Nanobody recognition of a bacterial DNA repair methyltransferase

The target is methylated-DNA--protein-cysteine methyltransferase from Enterobacterales, a protein that repairs alkylated guanine in DNA. The site combines helices and loops, offering nonpolar side chains alongside acidic ones.

Target sequence: MHYAHYHSPFGPLLLVADAVGLRQLWLPNELISRVIPSSWRLDEAYPLLSRTRSLLDAYFAGQRPDWRALPLAPQGTPFQQQVWQQLCTLPYGESSHYAALAEQLGNPRAVRAVGGAVGRNPIAILIPCHRILGKAGNLTGYSGGLAIKQALLDLEGIPYRA

Starting nanobody: ELQLVESGGGLVQAGGSLTVSCAASGRTSSRYNMAWSRQAPGKERELVAGIISPGVTTYADTVKGRFTISRDNAKNTLYLQMNSLKPEDTAMYYCAATKVLRLDKLEAFAYWGQGTQVTVSG

Structure prediction before any mutation:
Amino acid sequence: MHYAHYHSPFGPLLLVADAVGLRQLWLPNELISRVIPSSWRLDEAYPLLSRTRSLLDAYFAGQRPDWRALPLAPQGTPFQQQVWQQLCTLPYGESSHYAALAEQLGNPRAVRAVGGAVGRNPIAILIPCHRILGKAGNLTGYSGGLAIKQALLDLEGIPYRA
Amino acid sequence: ELQLVESGGGLVQAGGSLTVSCAASGRTSSRYNMAWSRQAPGKERELVAGIISPGVTTYADTVKGRFTISRDNAKNTLYLQMNSLKPEDTAMYYCAATKVLRLDKLEAFAYWGQGTQVTVSG
Repeated sequence: MHYAHYHSPFGPLLLVADAVGLRQLWLPNELISRVIPSSWRLDEAYPLLSRTRSLLDAYFAGQRPDWRALPLAPQGTPFQQQVWQQLCTLPYGESSHYAALAEQLGNPRAVRAVGGAVGRNPIAILIPCHRILGKAGNLTGYSGGLAIKQALLDLEGIPYRA
Repeated sequence: ELQLVESGGGLVQAGGSLTVSCAASGRTSSRYNMAWSRQAPGKERELVAGIISPGVTTYADTVKGRFTISRDNAKNTLYLQMNSLKPEDTAMYYCAATKVLRLDKLEAFAYWGQGTQVTVSG
């Protein structure tokens, strides 16, 4: 595992990758509360991490980078992988809700389980769980806190109820 | 469209304090990221302080510890409190706004005010 820090507008993030792809993005609150394993190597020059930082710079500057240019390799159960893959189809500037996501996965009764998988998204921002709102447009939860969720929605021009 | 009008500039002695304000109108400013910039005579405009919608603030090294950016969403107003003023702080001060989160480049800002002059003597 290789990792690098990224100085975001919200504070420091941690980016984690290996030869398969990008594994994790830690938001500032997660970086404070988690321990970086001693087996992971700090590698600011690792090509995938350097490329990811360049695309994040473009994103926070208001551009629309194509995250499909990065090999995303989140780790999870087959169900979590399906949820995260479906999230990646949600376009920049558009929102959805948990029930719609469950229906798109062919399991409209699994709304609660879908919500759990969305909340366990290991690659924030790039897997766009911030684009999932409540049915009434309310913010619901976000692993990085609602203030960051609101800022990402405002950046993308997505309407929501505060 | 979002419109920005600065006020509160004036003449102040070195070591003194001054607050400049930026009134936003036409749209609610609370969902914009905002900044103060300044331009001294014969110099390029530079970013001084920024605030993004989650409340995170940034400052140029030359003003850090002396200047405080803040906003009052109820009044739709951005503030810059300037303490321990120096003659080199003399400049036209401009309010700016954007939807982007990266506030380190002037090109990021879509909306600009007309400016308010701050002159520090002594």

Numbering is sequential along each chain and follows no antibody scheme. All structures and outcomes come from computation, and none from experiment.

The target's helices contribute Asp57, Phe60, Ala61, Ala147, Ile148, Ala151, Asp154 and Leu155, and its loops add Pro9, Phe10, Gly11, Gly62 and Tyr160. The starting nanobody meets this surface with Arg31 in CDR1, Ile52 and Pro54 in CDR2, and Val100, Leu101 and Arg102 in CDR3. Each candidate is made from, and compared with, the best design so far, called the parent.

1. P54I, in CDR2, scores above the starting design. Proline lies against the target's Phe10, Ala147 and Ala151; isoleucine keeps Phe10 and Ala147, while the binder's Arg102 gains packing against target Asp57. A larger aliphatic group or a less constrained backbone may suit this nonpolar patch, though the contacts do not settle the cause. This candidate becomes the parent.

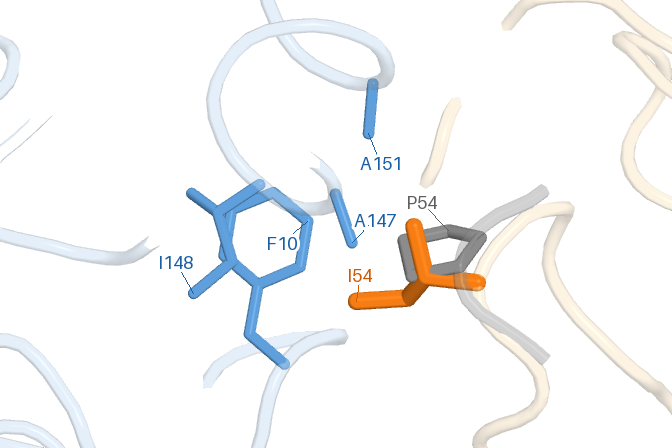
P54I beside target Phe10, Ala147, Ile148 and Ala151, with the old side chain gray, the new one orange and target residues blue. Dashes in these pictures mark polar contacts in a single prediction; the text follows the consensus of the predictions, so the two can differ.

2. I54V with V56I, both in CDR2, leaves predicted affinity about level. The shorter Val54 keeps target Ala147 but loses Phe10, which Ile56 now meets where valine only grazed it. These shifts may offset each other. Elsewhere, binder Ile52 loses target Pro9, and binder Arg31 trades packing for a salt bridge with target Asp154. The parent stays.

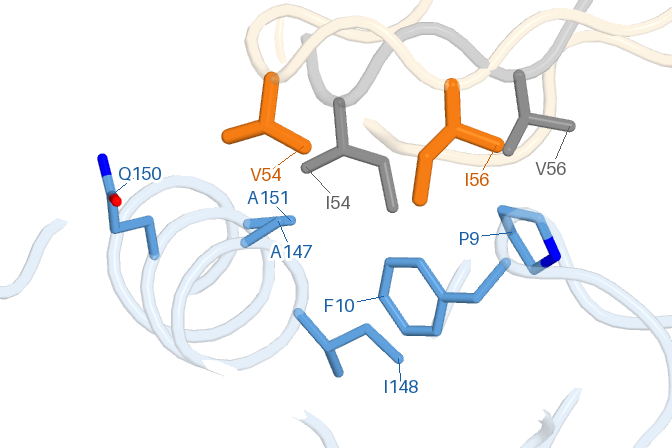
I54V and V56I with target Pro9, Phe10, Ala147, Ile148, Gln150 and Ala151.

3. V56Y is predicted to be tolerated, with no clear gain. The tyrosine rests on target Phe10, binder Ile54 adds target Ile148 and Ala151, and binder Arg31 forms a salt bridge with target Asp154. A fuller set of contacts evidently need not improve the prediction, and the parent is retained.

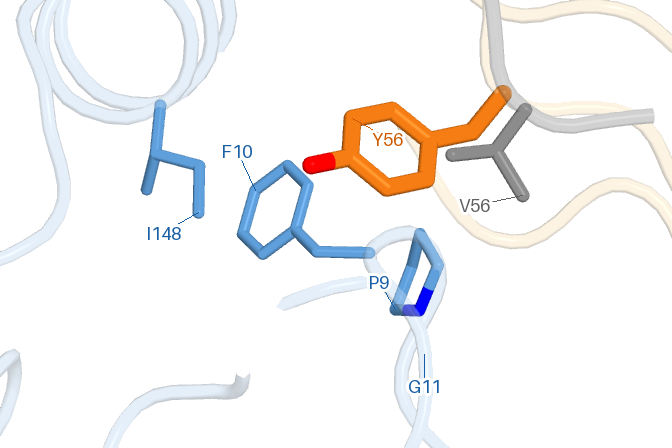
V56Y near target Pro9, Phe10, Gly11 and Ile148.

4. L101Y with R102Y, in CDR3, comes out behind in the prediction. In the parent, Leu101 nestles among target Pro9, Phe10, Phe60 and Leu155, Arg102 pairs with target Asp57, and both make backbone hydrogen bonds to Phe60. The edited nanobody binds in a different modelled orientation, its tyrosines meeting target residues that include Trp67, Leu72, Gln81 and Trp84. The original site probably accommodates this pair poorly, and neither edit is kept.

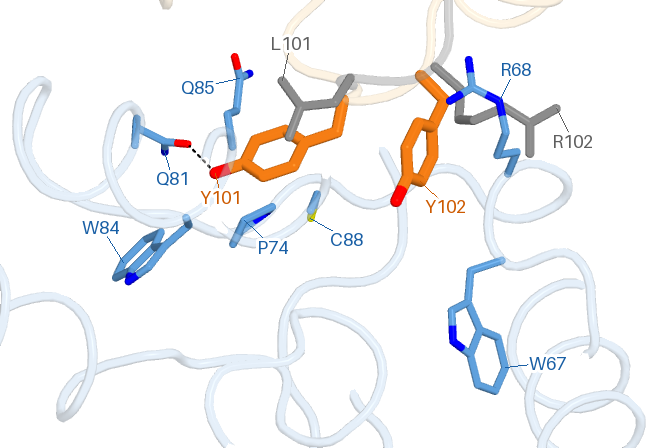
L101Y and R102Y, with the old binder laid onto the new pose, near target Trp67, Arg68, Gln81 and Trp84.

5. S29F, in CDR1, together with V56Y is expected to enhance affinity. Tyr56 meets target Phe10, and the other gains of candidate 3 recur. Binder position 29 makes no lasting contact as either serine or phenylalanine. Since V56Y alone is neutral, S29F appears to help in its company, for reasons the contacts do not reveal. Both edits pass into the new parent.

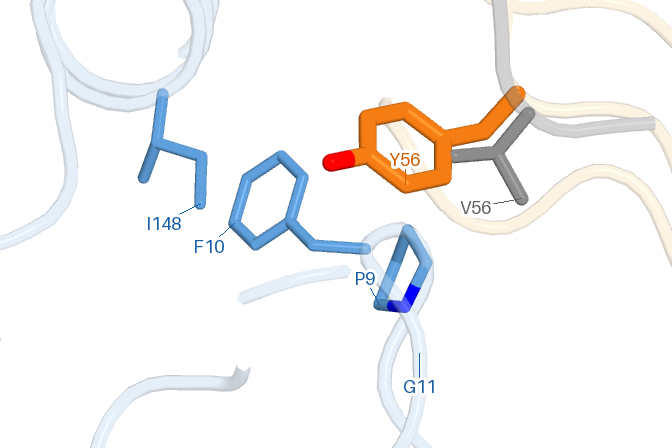
The V56Y edit of this pair, beside target Pro9, Phe10, Gly11 and Ile148.

6. I54L with L101I scores far below the parent. Ile54 and Leu101 both touch target Phe10 and Ala151 in the parent, but the candidate cannot be placed reliably on the target. Each edit preserves size and moves a branch point, suggesting that shape matters at one or both positions.

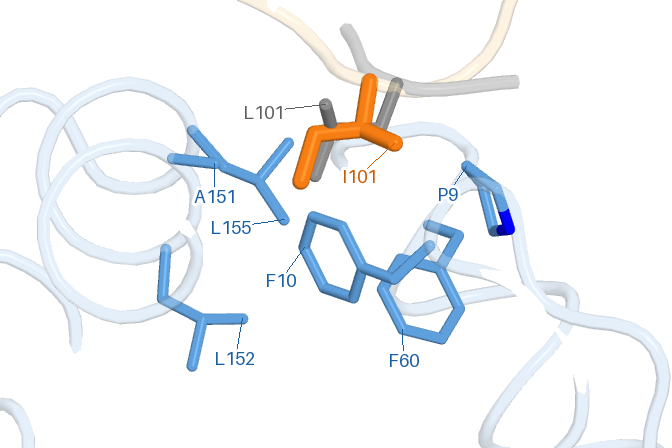
L101I with target Pro9, Phe10, Phe60, Ala151, Leu152 and Leu155.

7. With L101P and R102N, predicted affinity is lower. Pro101 keeps much of leucine's packing but loses target Ala151 and the backbone hydrogen bond to Phe60, consistent with proline having no amide hydrogen. Neutral Asn102 retains its own backbone bond but gives up the salt bridge to target Asp57. Binder Ile54 also loses target Ile148 and Ala151, and the cost cannot be assigned to either edit alone.

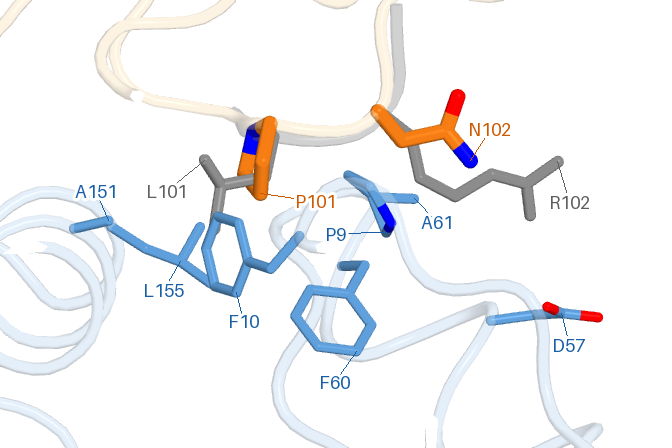
L101P and R102N among target Pro9, Phe10, Asp57, Phe60, Ala61, Ala151 and Leu155.

8. Y56I is expected to reduce affinity. Isoleucine still touches target Phe10, but binder Arg31 loses its salt bridge, and binder Ile54 and Leu101 both lose target Ala151. Tyrosine may help seat the wider interface in this parent, although its neutral showing in candidate 3 suggests that the benefit depends on context.

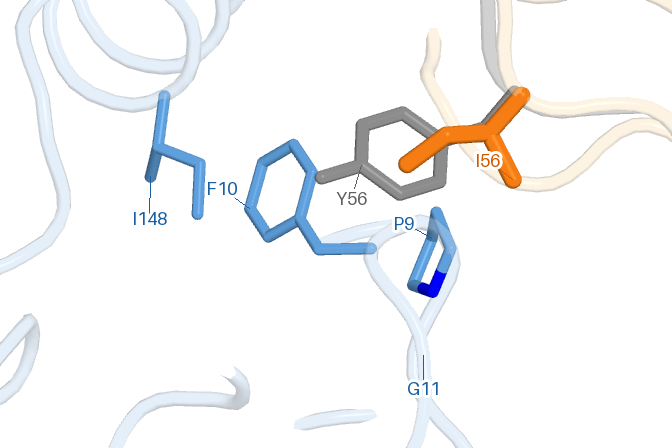
Y56I beside target Pro9, Phe10, Gly11 and Ile148.

9. R31K with I54Y is predicted to be strongly damaging. Lys31 keeps the salt bridge to target Asp154 but loses arginine's packing on Asp154 and Tyr160. Tyr54 leaves target Phe10 and Ile148, reaching Gln150 and hydrogen bonding to Asp154 and Tyr160. The new polar bonds may be poor compensation for the lost packing, though this candidate does not separate the edits.

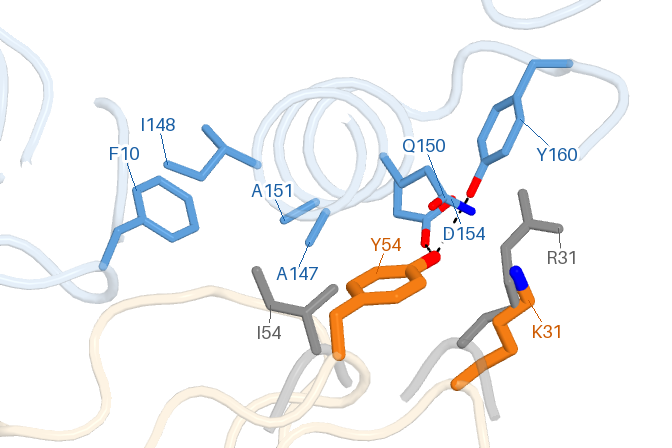
I54Y and R31K with target Phe10, Ile148, Gln150, Asp154 and Tyr160.

10. I52Y, in CDR2, comes out far behind in the prediction. Isoleucine lies against target Pro9 and Phe10, whereas tyrosine yields no dependable model of the complex. A plausible reading is that the space beside this target loop cannot take a long, rigid aromatic group.

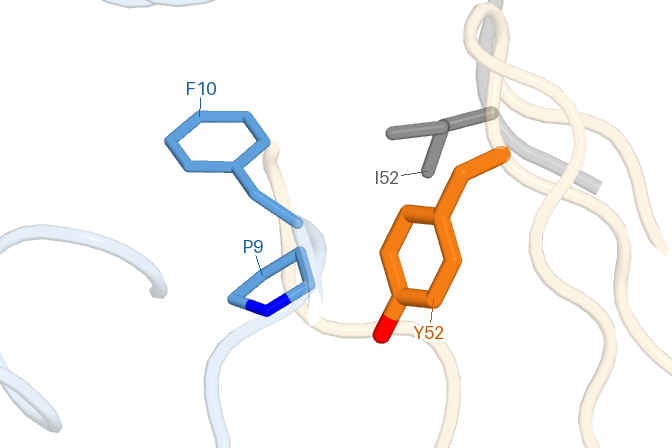
I52Y next to target Pro9 and Phe10.

11. Predicted affinity is much lower with S53R, also in CDR2. The small serine only brushes target Asp154. Arginine might seem a natural partner for that acid, but no trustworthy binding arrangement emerges. Its bulk, or its charge near binder Arg31, may be responsible.

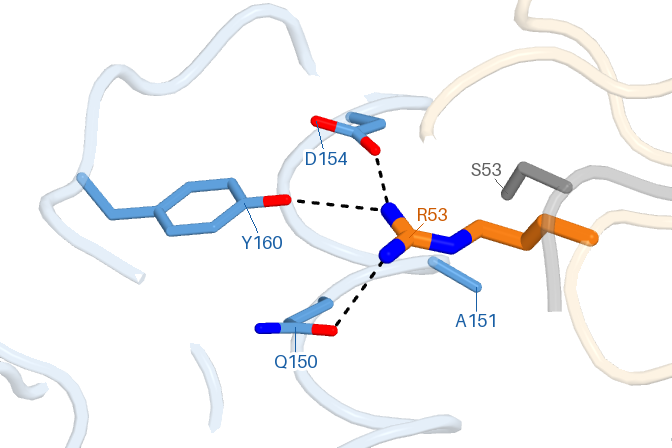
S53R near target Gln150, Ala151, Asp154 and Tyr160.

12. V100I, in CDR3, scores below the parent. Valine spans target Ala61, Gly62 and Leu155; isoleucine keeps only Ala61, and the salt bridge from binder Arg31 disappears. Even one extra carbon may be enough to shift a close fit against the target's backbone.

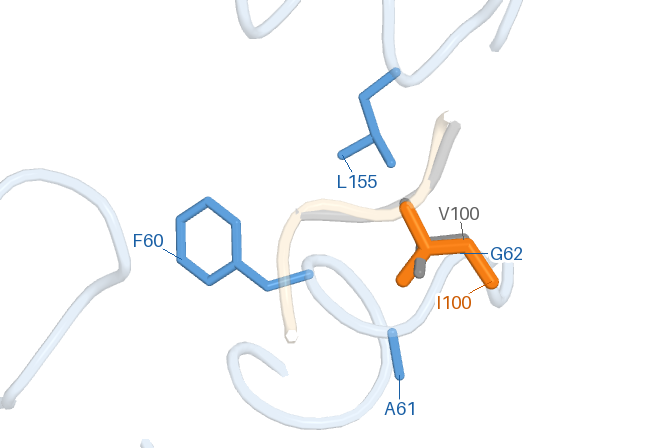
V100I with target Phe60, Ala61, Gly62 and Leu155.

13. L101V is expected to reduce affinity sharply. Leucine reaches into the cluster of target Pro9, Phe10, Phe60, Ala151 and Leu155, while the valine candidate has no reliable placement. Valine is shorter and branches next to the backbone, so it probably cannot fill the same space. The isoleucine in candidate 6 shares that branching.

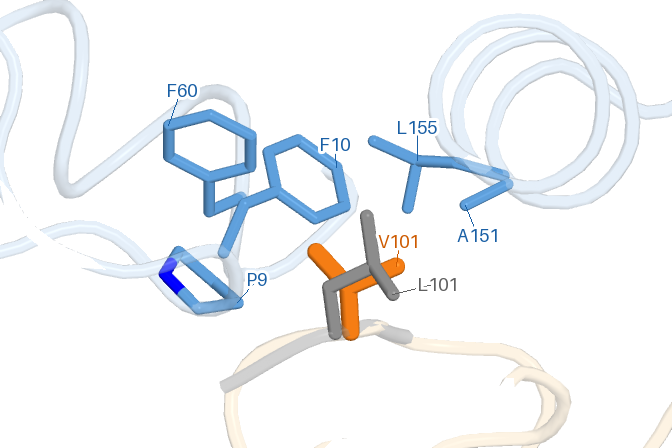
L101V, laid onto the parent's pose, among target Pro9, Phe10, Phe60, Ala151 and Leu155.

14. A108Y, in CDR3, is predicted to be advantageous. Alanine has no persistent contact with the target, whereas tyrosine reaches target Ala61. The ring likely extends the packed surface beside binder Val100 and Arg102, which touch the same residue. This candidate replaces candidate 5 as the parent.

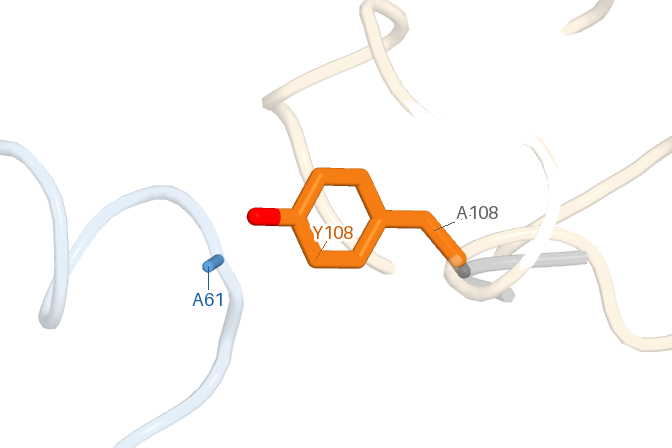
A108Y beside target Ala61.

15. L101F scores far below the new parent. Phenylalanine touches the same target residues as leucine and keeps the backbone hydrogen bond to target Phe60, so the contacts do not explain the drop. A flat, bulky ring may fit with strain where leucine fits easily.

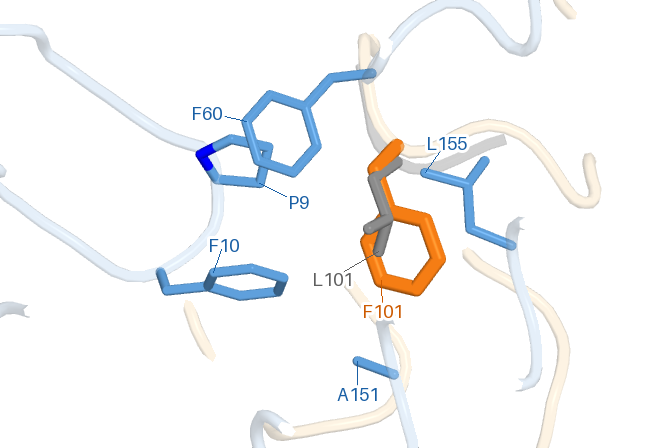
L101F among target Pro9, Phe10, Phe60, Ala151 and Leu155.

16. L101Y with Y108W falls far behind in the prediction. Tyr101 preserves leucine's contacts and Trp108 still meets target Ala61, while binder Val100 loses target Gly62. Candidate 15 casts suspicion on a ring at position 101, but tryptophan's own effect remains unknown.

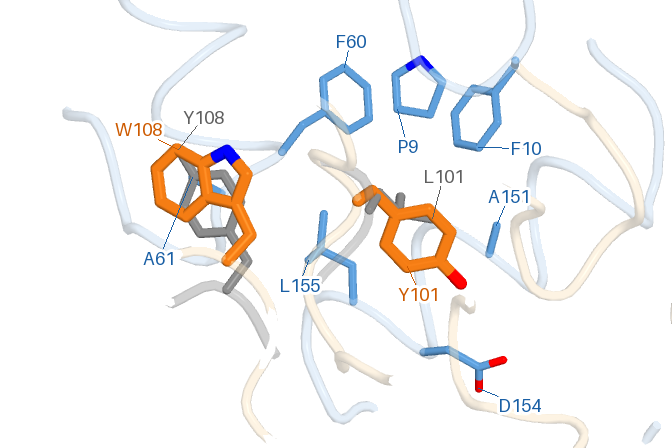
L101Y and Y108W with target Pro9, Phe10, Phe60, Ala61, Ala151 and Leu155.

17. R31K alone scores about level with the parent. Lysine loses target Tyr160 but keeps both packing and a salt bridge with Asp154, so the positive charge seems to matter more than the aromatic contact. This points to I54Y as the likelier liability in candidate 9. The parent keeps arginine.

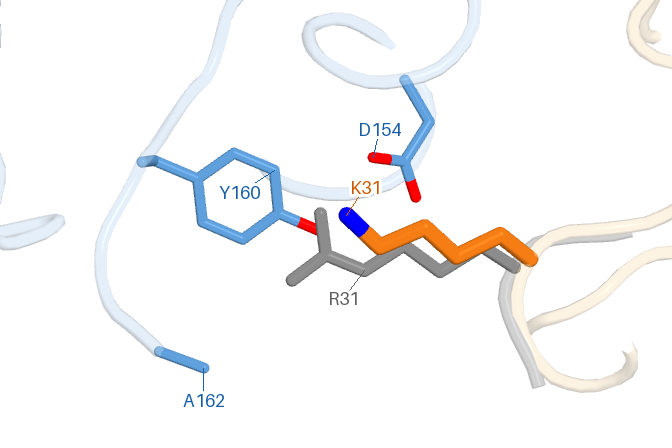
R31K near target Asp154, Tyr160 and Ala162.

18. R31Y with I54S is predicted to be severely damaging. The complex is too uncertain for new contacts to be read. Tyrosine removes the charge that pairs with target Asp154, and serine removes the nonpolar bulk facing target Phe10, Ala147, Ile148 and Ala151. Either loss, or both, could account for the result.

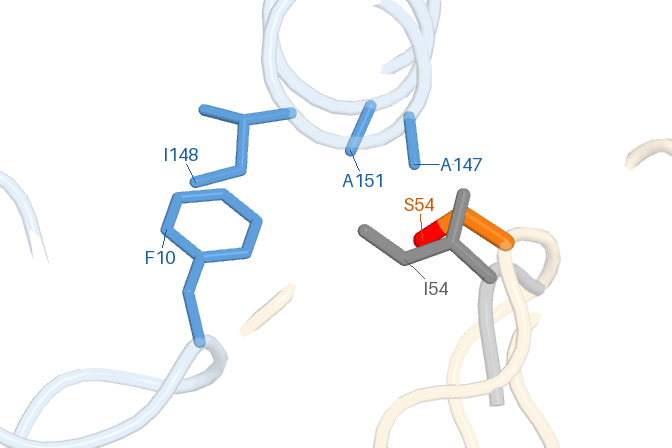
I54S beside target Phe10, Ala147, Ile148 and Ala151.

The best design overall is candidate 14, which carries S29F, P54I, V56Y and A108Y. It scores far above the start, and its interface is modelled with confidence.

Final nanobody: ELQLVESGGGLVQAGGSLTVSCAASGRTFSRYNMAWSRQAPGKERELVAGIISIGYTTYADTVKGRFTISRDNAKNTLYLQMNSLKPEDTAMYYCAATKVLRLDKLEYFAYWGQGTQVTVSG

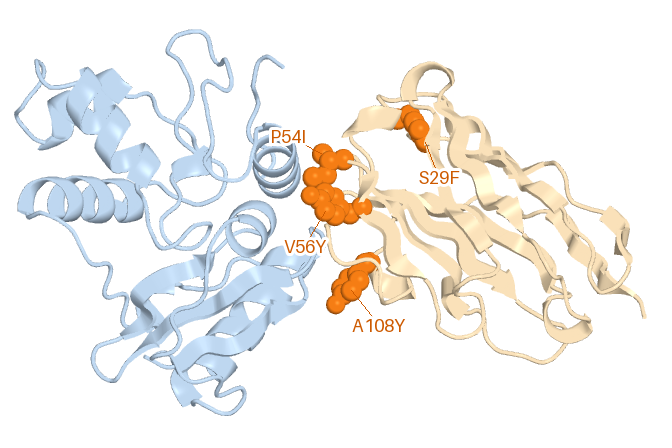
The final complex, with the target pale blue, the binder pale orange and side chains that differ from the start as orange spheres.

The predictions favor closely fitted aliphatic side chains at the center of this interface. Binder position 101 prefers leucine, set among target Pro9, Phe10, Phe60, Ala151 and Leu155 and hydrogen bonded through its backbone to Phe60. Isoleucines at binder positions 52 and 54 cover the adjoining nonpolar surface, and valine at 100 fits against target Ala61 and Gly62.

Around that center, the predictions favor positive charges facing the acids: binder Arg102 for target Asp57, and arginine or lysine at binder position 31 for target Asp154. Tyrosine suits binder positions 56 and 108, against target Phe10 and Ala61 respectively, and binder Phe29 appears helpful alongside Tyr56 without a steady contact of its own. In the binder, they argue against rings at 52, 101 and probably 54, a shorter side chain at 101, isoleucine at 100 and arginine at 53.